The target was a DUF4288 domain-containing protein from Actinomycetes.

Target sequence: MSDQVGGWYSVRCIFRWTTWQDTPFEERILLWQAQSLRDAIALAESEAREYAQGNQVDYVGLAQAYALPTANEIGSGVEVFSLLRDSELPPDEYLSSYFDTGRERLGDLDPEDA

Starting nanobody, numbered sequentially along the chain: EVQLQASGGGLVQPGGSLRLSCAASGITYIPSHTSWYRQAPGKQREVVATIFSSGQTLYQDSVEGRFTISRDMAKNTVYLQMNSLKPEDTAVYFCNANVSYGRSKNYWGQGTQVTVSS

A model of the two together, with the target as the first chain:
């Protein structure tokens, strides 16, 4: 009898807050325990549609799904995402082109640490 | 079970200030976001401000610069500091928390009345 223990997956879903000025995009990464990547995607998109409907935001789509390298434990140091991207950019230009672009809304930081 | 208790409403003069509180109990997980909504007589309920678990905030245009949403993690409480209040801010204010853990669920507090009149 197969004792298939579900694996862990991280799934990134994208939303747009179209009823707010400047209509920002929101990216949410959730962890799912499931029997397969396809099952994890189904769970994630079901939650995404509930989120969108309950908060009156648009669900744009699924961006990424990733099978975690751990079988049963989520803890400190667990890898939750890995992406290989081909690029000709030098490292500093790569970072500013795909990450810290200046267009990200930042969370509240302690003003005294600014 | 998540329960939200909104408080802090009252009667103030135009230009006055109030601070609303939304205390949460039964929370195992920090909400994905907590929002304040308001509903004036004869009008539809509208979202006023939202604070995300990341600390990011969104404000309705008509309150930006006057209202500040904030969070005290130790008390599981979200606040709405309302300054420079105008008669058009008169409404019942409700807090709402979205908790996403397996499912996305929204919980509502009871309303607290804010009245701005001279």
């Amino acid at each position: 009898m197969s004792d298939q223990v579900g694996g862990w997956y991280s799934v990134r879903c994208i939303f747009r807050w179209t009823t707010w000025q400047d209509t920002p995009f929101e990216e949410r990464i959730l962890l799912w325990q499931a029997q397969s990547l396809r099952d994890a995607i189904a769970l994630a998109e079901s939650e995404a549609r509930e989120y969108a409907q309950g908060n009156q935001v648009d669900y744009v789509g699924l961006a990424q799904a990733y099978a975690l390298p751990t079988a049963n434990e989520i803890g400190s140091g667990v890898e939750v995402f890995s992406l290989l991207r081909d690029s000709e950019l030098p490292p500093d230009e790569y970072l500013s082109s795909y990450f810290d672009t200046g267009r990200e809304r930042l969370g509240d930081l302690d003003p005294e640490d600014a | 079970e998540v329960q939200l208790q909104a408080s802090g409403g009252g009667l103030v003069q135009p230009g006055g200030s109030l601070r609303l509180s939304c205390a949460a109990s039964g929370i195992t997980y920090i909400p994905s976001h907590t929002s304040w909504y308001r509903q004036a007589p004869g009008k539809q309920r509208e979202v006023v401000a939202t604070i995300f678990s990341s600390g990011q905030t969104l404000y309705q245009d008509s309150v930006e610069g006057r209202f500040t949403i904030s969070r005290d993690m130790a008390k599981n409480t979200v606040y709405l500091q309302m300054n420079s209040l105008k008669p058009e801010d008169t409404a019942v204010y409700f807090c709402n928390a979205n908790v996403s853990y397996g499912r996305s669920k929204n919980y509502w507090g009871q309303g607290t009345q804010v009245t701005v009149s001279s």

All structures and outcomes below were computed, and none was confirmed by experiment.

In round 1, Gln56Leu+Leu58Met in the binder's CDR2 was predicted to bind better and became the working design. Leu56 kept the glutamine's contact with target Arg105 and also reached Leu106, while Met58 stayed against target Trp20 and Arg105 but left Trp17. Elsewhere, binder His33 lost its hydrogen bond to target Asn55. Added nonpolar contact may have helped, although neither edit was tested alone.

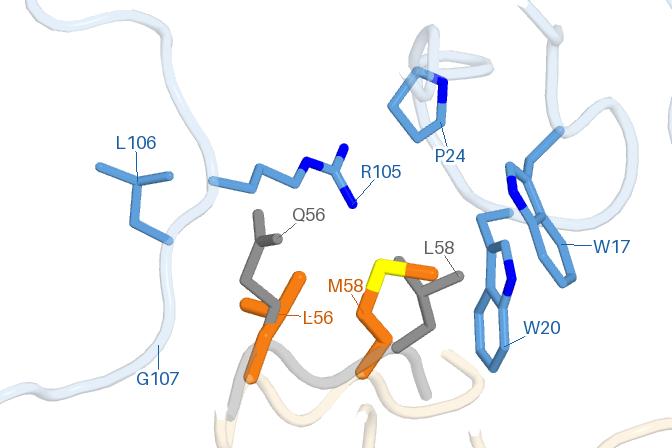
Gln56Leu+Leu58Met near target Trp17, Trp20, Arg105 and Leu106, with old side chains in gray, new ones in orange and target residues in blue. Each close-up shows one of several predicted models, with close polar atoms joined by dashes; some don't hold up in repeat predictions, and the text doesn't count them.

Round 2 introduced Gly55Leu in CDR2, and predicted affinity was essentially unchanged. The glycine had only grazed target Gly107, and the leucine did no more than brush Gly107 and Asp108. The larger side chain apparently found little surface to bury, and Gly55 was retained.

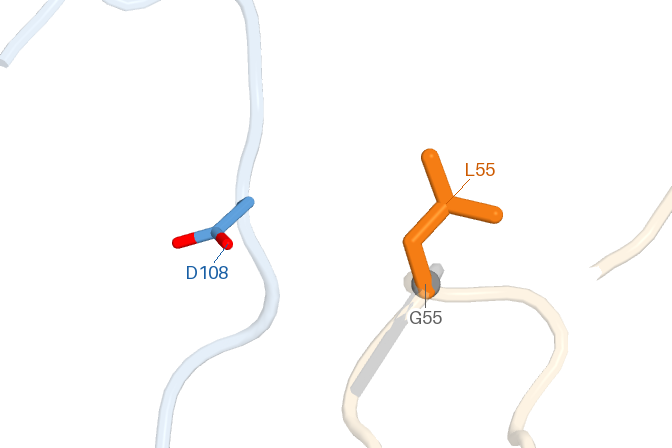
Gly55Leu beside target Asp108.

Ser54Trp, the CDR2 edit of round 3, was favored by the calculation and carried forward. Whereas the serine had scarcely reached target Gly107, the tryptophan lay against both Leu106 and Gly107. Its broad ring probably covered this target loop well enough to offset the contact that binder Leu56 lost with Leu106.

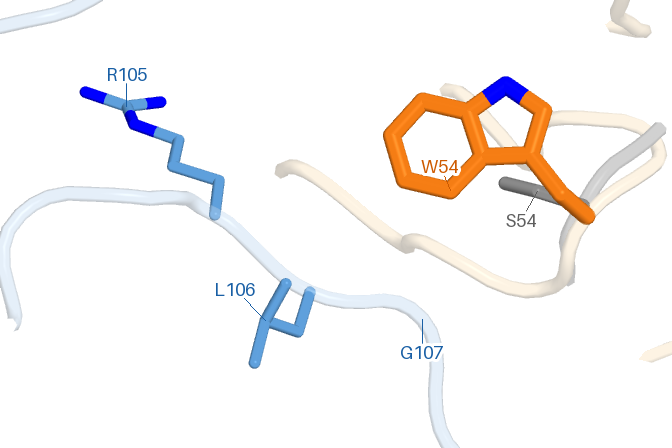
Ser54Trp with target Arg105, Leu106 and Gly107.

In round 4, Tyr59Trp in CDR2 made no appreciable difference to predicted binding. Either ring made only glancing contact with target Trp20, so the larger aromatic seemed to add nothing. The working design kept Tyr59.

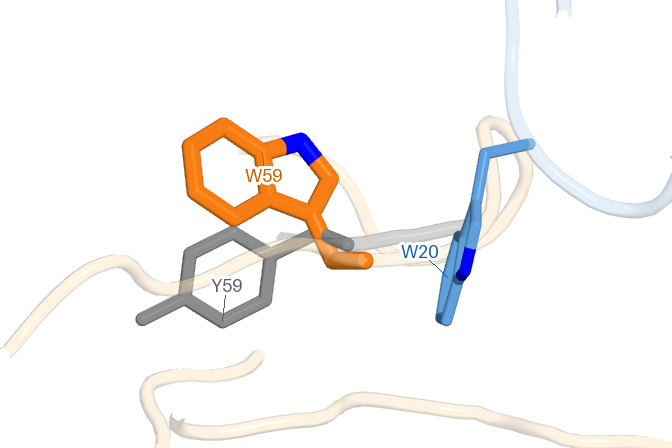
Tyr59Trp near target Trp20.

Round 5 combined Tyr29Ser+Ser104Thr, which was predicted to bind worse and was dropped. Position 29 in CDR1 had no consistent target contact before or after. In CDR3, Ser104 had nestled against the target's helical Glu47, Glu50 and Tyr51, with a backbone hydrogen bond to Glu50. Threonine kept these neighbors but lost the bond. Binder Ser100 also lost its hydrogen bond to Glu47, and binder Arg103 its close fit against Glu50. The extra methyl group may have displaced the loop, though an indirect effect of Tyr29Ser could not be excluded.

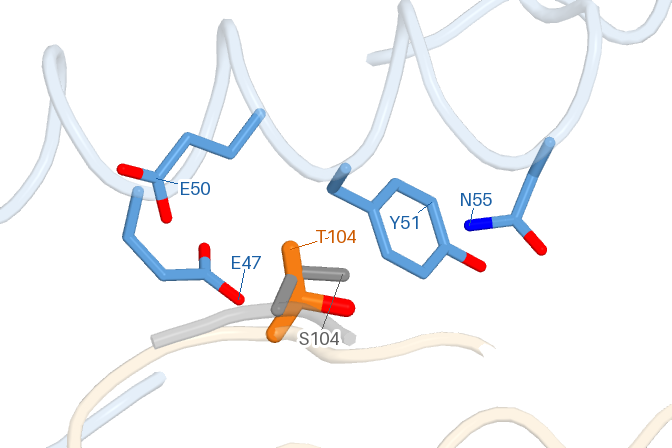
Ser104Thr with target Glu47, Glu50, Tyr51 and Asn55.

With Gly55Tyr+Ser104Lys in round 6, predicted affinity was far lower, and neither edit was kept. Tyr55 merely skimmed target Gly107, Asp108 and Asp113, while Lys104 held none of the serine's contacts with the helix. The binder appeared to shift: its framework Tyr37 and Arg45 engaged target Gln56, its Trp54 left target Leu106, and its Ser100 lost the hydrogen bond to target Arg28. Lysine might have seemed suited to the nearby glutamates, but was perhaps too long for the site. The pairing left each edit's share unresolved.

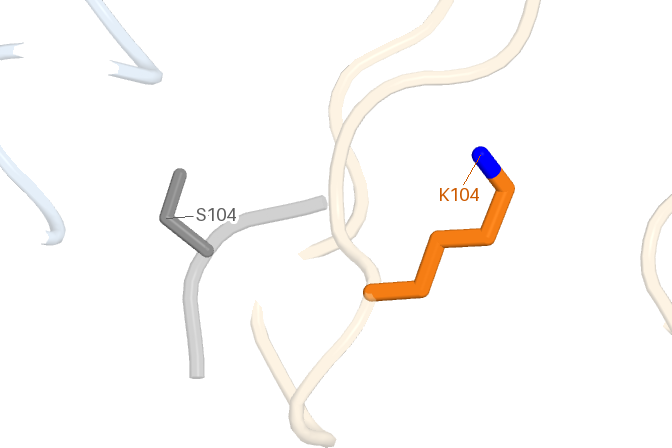
Ser104Lys, with the old binder superimposed on the new pose.

In round 7, the calculation strongly disfavored Ser100Leu in CDR3. The serine had formed hydrogen bonds with target Arg28 and Glu47, whereas leucine simply rested against Leu30 and Glu47. Nonpolar contact was apparently a poor exchange for a small hydroxyl serving two charged partners, and Ser100 stayed.

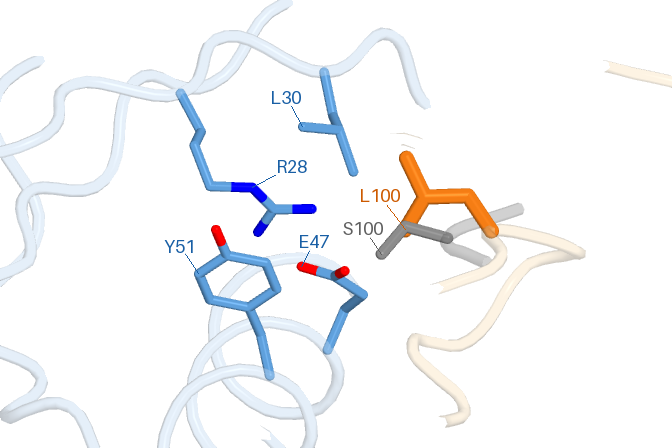
Ser100Leu among target Arg28, Leu30, Glu47 and Tyr51.

Round 8 brought Thr50Leu in CDR2, which gave higher predicted affinity and entered the working design. Threonine had contacted target Trp20 alone, while leucine spanned Trp17 and Trp20. A longer, wholly nonpolar side chain plausibly suited the surface formed by these two indole rings.

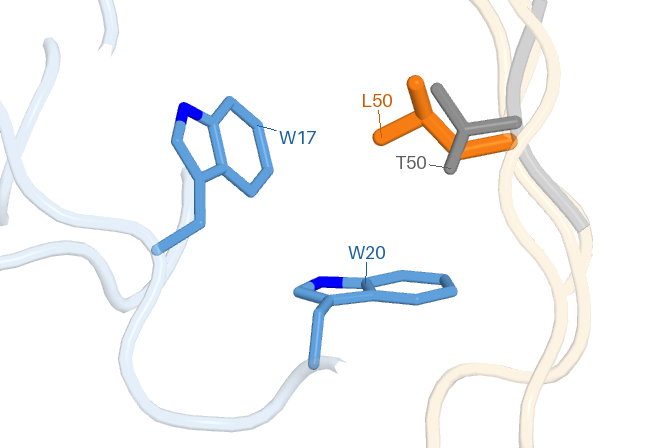
Thr50Leu with target Trp17 and Trp20.

Arg103Asn in CDR3 left predicted binding about the same in round 9 and was not adopted. Arginine had leaned on target Glu50 and formed a salt bridge with it, while asparagine only just reached Glu47 and Glu50. The bridge therefore seemed to contribute little, as often happens when water competes for charged groups.

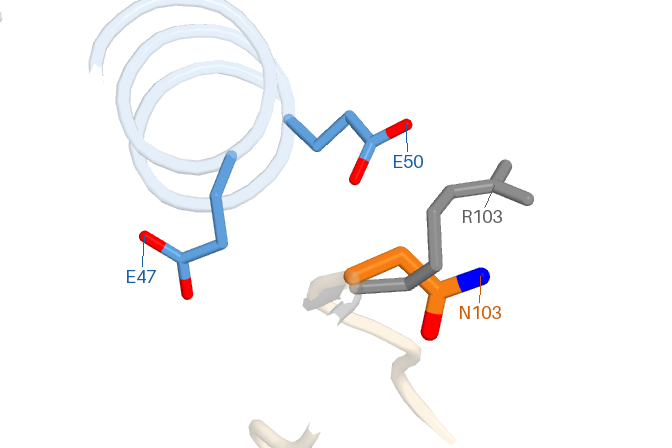
Arg103Asn near target Glu47 and Glu50.

In round 10, Met58Phe was predicted to bind worse, so methionine remained. Met58 by then lay against both target Trp17 and Trp20. Phenylalanine kept Trp20 but exchanged Trp17 for Pro24 and Arg105, and binder Asn106 switched its hydrogen bond from target Asn55 to the backbone of Gly54. The rigid ring may have fitted beside the tryptophans less well than a flexible chain.

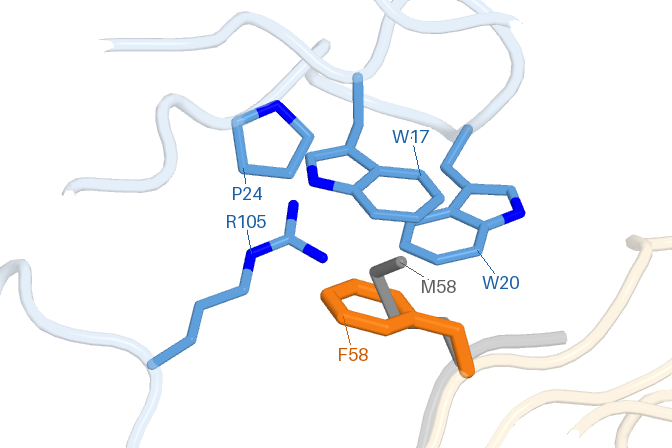
Met58Phe with target Trp17, Trp20, Pro24 and Arg105.

Round 11 repeated Gly55Leu, now in the presence of Leu50 and Trp54, and the calculation was again indifferent. As before, leucine added only a faint contact with target Asp108 to the one glycine made with Gly107. The edit was set aside.

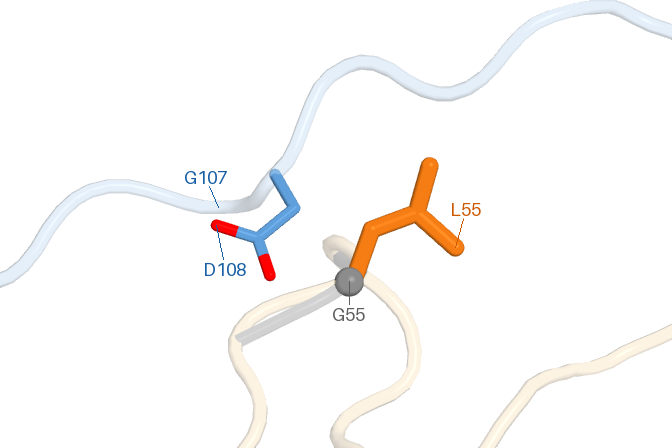
Gly55Leu beside target Gly107 and Asp108.

Trp54His+Ser104Leu, in round 12, was predicted to bind far worse and was discarded. His54 contacted target Leu106, whereas Trp54 had only grazed Gly107 in this comparison. Leu104 still met target Glu50 and Tyr51 but lost Glu47 and the backbone hydrogen bond to Glu50. Binder Arg103 loosened from Glu50, and binder Asn106 lost its bond to target Asn55. Crowding at position 104 was again a plausible cause, although removing the previously favored tryptophan may also have mattered.

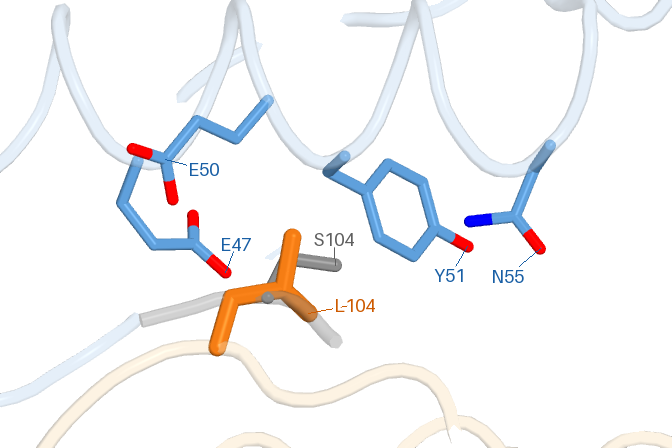
Ser104Leu with target Glu47, Glu50, Tyr51 and Asn55.

In round 13, Tyr59Phe+Arg103Lys had no clear effect on predicted affinity, and the working design stood. Both edits were conservative. Phenylalanine remained at the fringe of target Trp20, as tyrosine had, and lysine reproduced the arginine's contact and salt bridge with target Glu50.

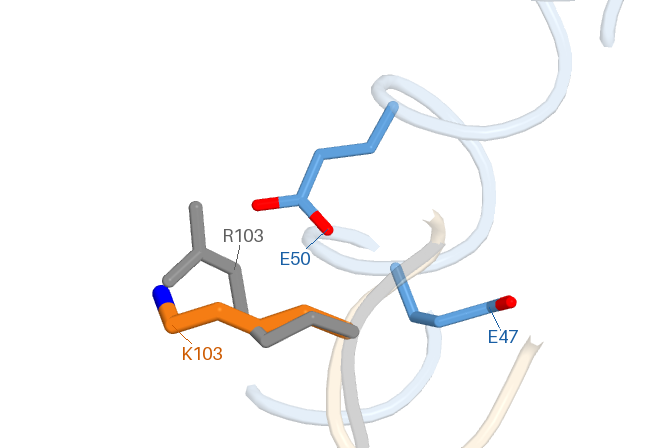
Arg103Lys near target Glu47 and Glu50.

Round 14 paired His33Ile+Tyr59His, which was favored by the calculation, and both edits were kept. In CDR1, Ile33 preserved the histidine's contacts with target Trp17 and Tyr51 while giving up Asn55 and a hydrogen bond to Tyr51. Position 59 stayed marginal to target Trp20, and binder Asn106 gained a hydrogen bond to the backbone of target Gly54. An aliphatic side chain may have suited the two aromatic neighbors of position 33, but its contribution was not separated from that of His59.

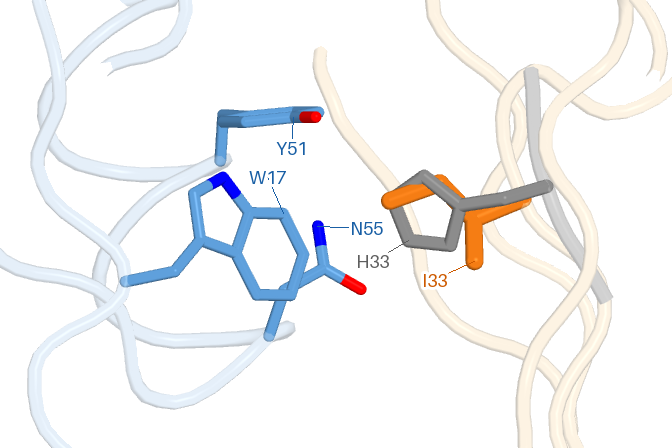
His33Ile with target Trp17, Tyr51 and Asn55.

Ser104Glu lowered predicted affinity in round 15 and was rejected. Glutamate kept none of the serine's contacts with target Glu47, Glu50 and Tyr51. Hydrogen bonds from binder Ser100 to Glu47 and from binder Gln60 to the target's Thr19 backbone also disappeared. Charge repulsion may have contributed, but every replacement tried here was larger than serine and lost its backbone hydrogen bond, suggesting limited space as the common cause.

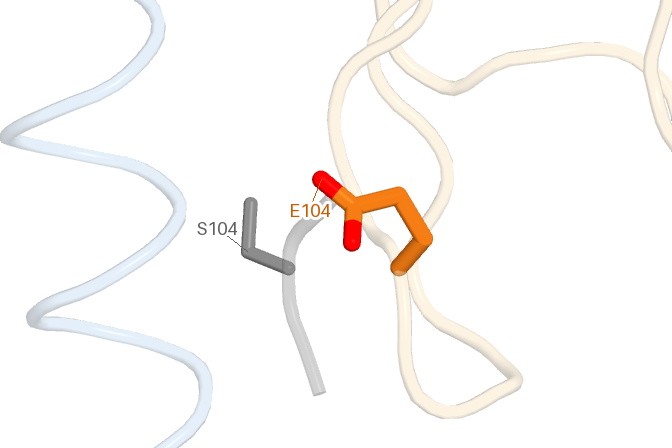
Ser104Glu, with the old binder superimposed on the new pose.

Round 16 returned to Arg103Asn, and predicted binding again held about level. The salt bridge to target Glu50 gave way to slight contacts with Glu47 and Glu50, supporting the inference that it was dispensable. Arg103 was left in place.

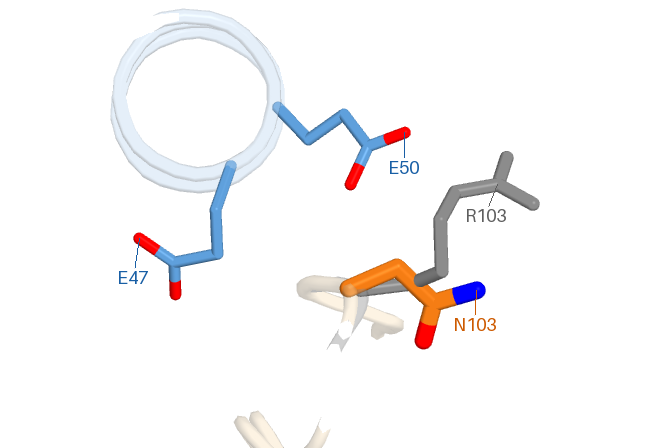
Arg103Asn beside target Glu47 and Glu50.

The best design was that of round 14, carrying His33Ile+Thr50Leu+Ser54Trp+Gln56Leu+Leu58Met+Tyr59His. It was predicted to bind far better than the starting nanobody, and its interface was modelled with confidence.

Final sequence: EVQLQASGGGLVQPGGSLRLSCAASGITYIPSITSWYRQAPGKQREVVALIFSWGLTMHQDSVEGRFTISRDMAKNTVYLQMNSLKPEDTAVYFCNANVSYGRSKNYWGQGTQVTVSS

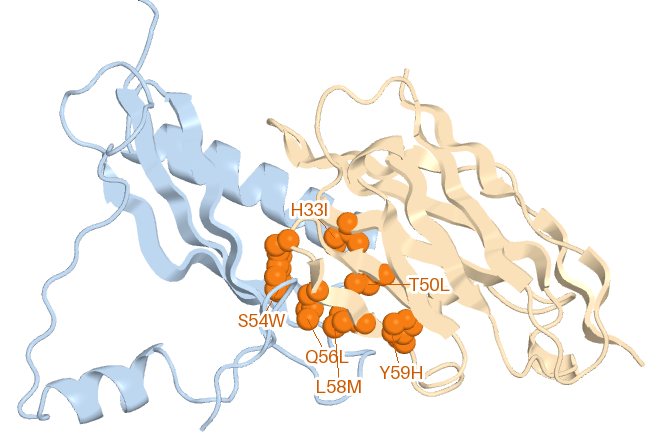
The final complex, with the target in pale blue, the binder in pale orange and side chains that differ from the start as orange spheres.

Overall, the predictions favored a binder with nonpolar side chains over the target's aromatic residues and small polar ones against its acidic helix. Binder Ile33, Val47, Leu50, Phe52 and Met58 together covered target Trp17, Trp20 and Tyr51, while binder Trp54 and Leu56 lay along the target loop from Arg105 to Gly107. Of the adopted edits, only Thr50Leu and Ser54Trp were shown to help individually. In CDR3, the calculation preferred serine at position 100, hydrogen bonded to target Arg28 and Glu47, and at position 104, close against target Glu50. Binder positions 55, 59 and 103 appeared tolerant, with no demonstrated gain from added bulk at the first two or from a salt bridge at the third. The predictions argued against phenylalanine at position 58 and, above all, against larger side chains in place of Ser100 or Ser104.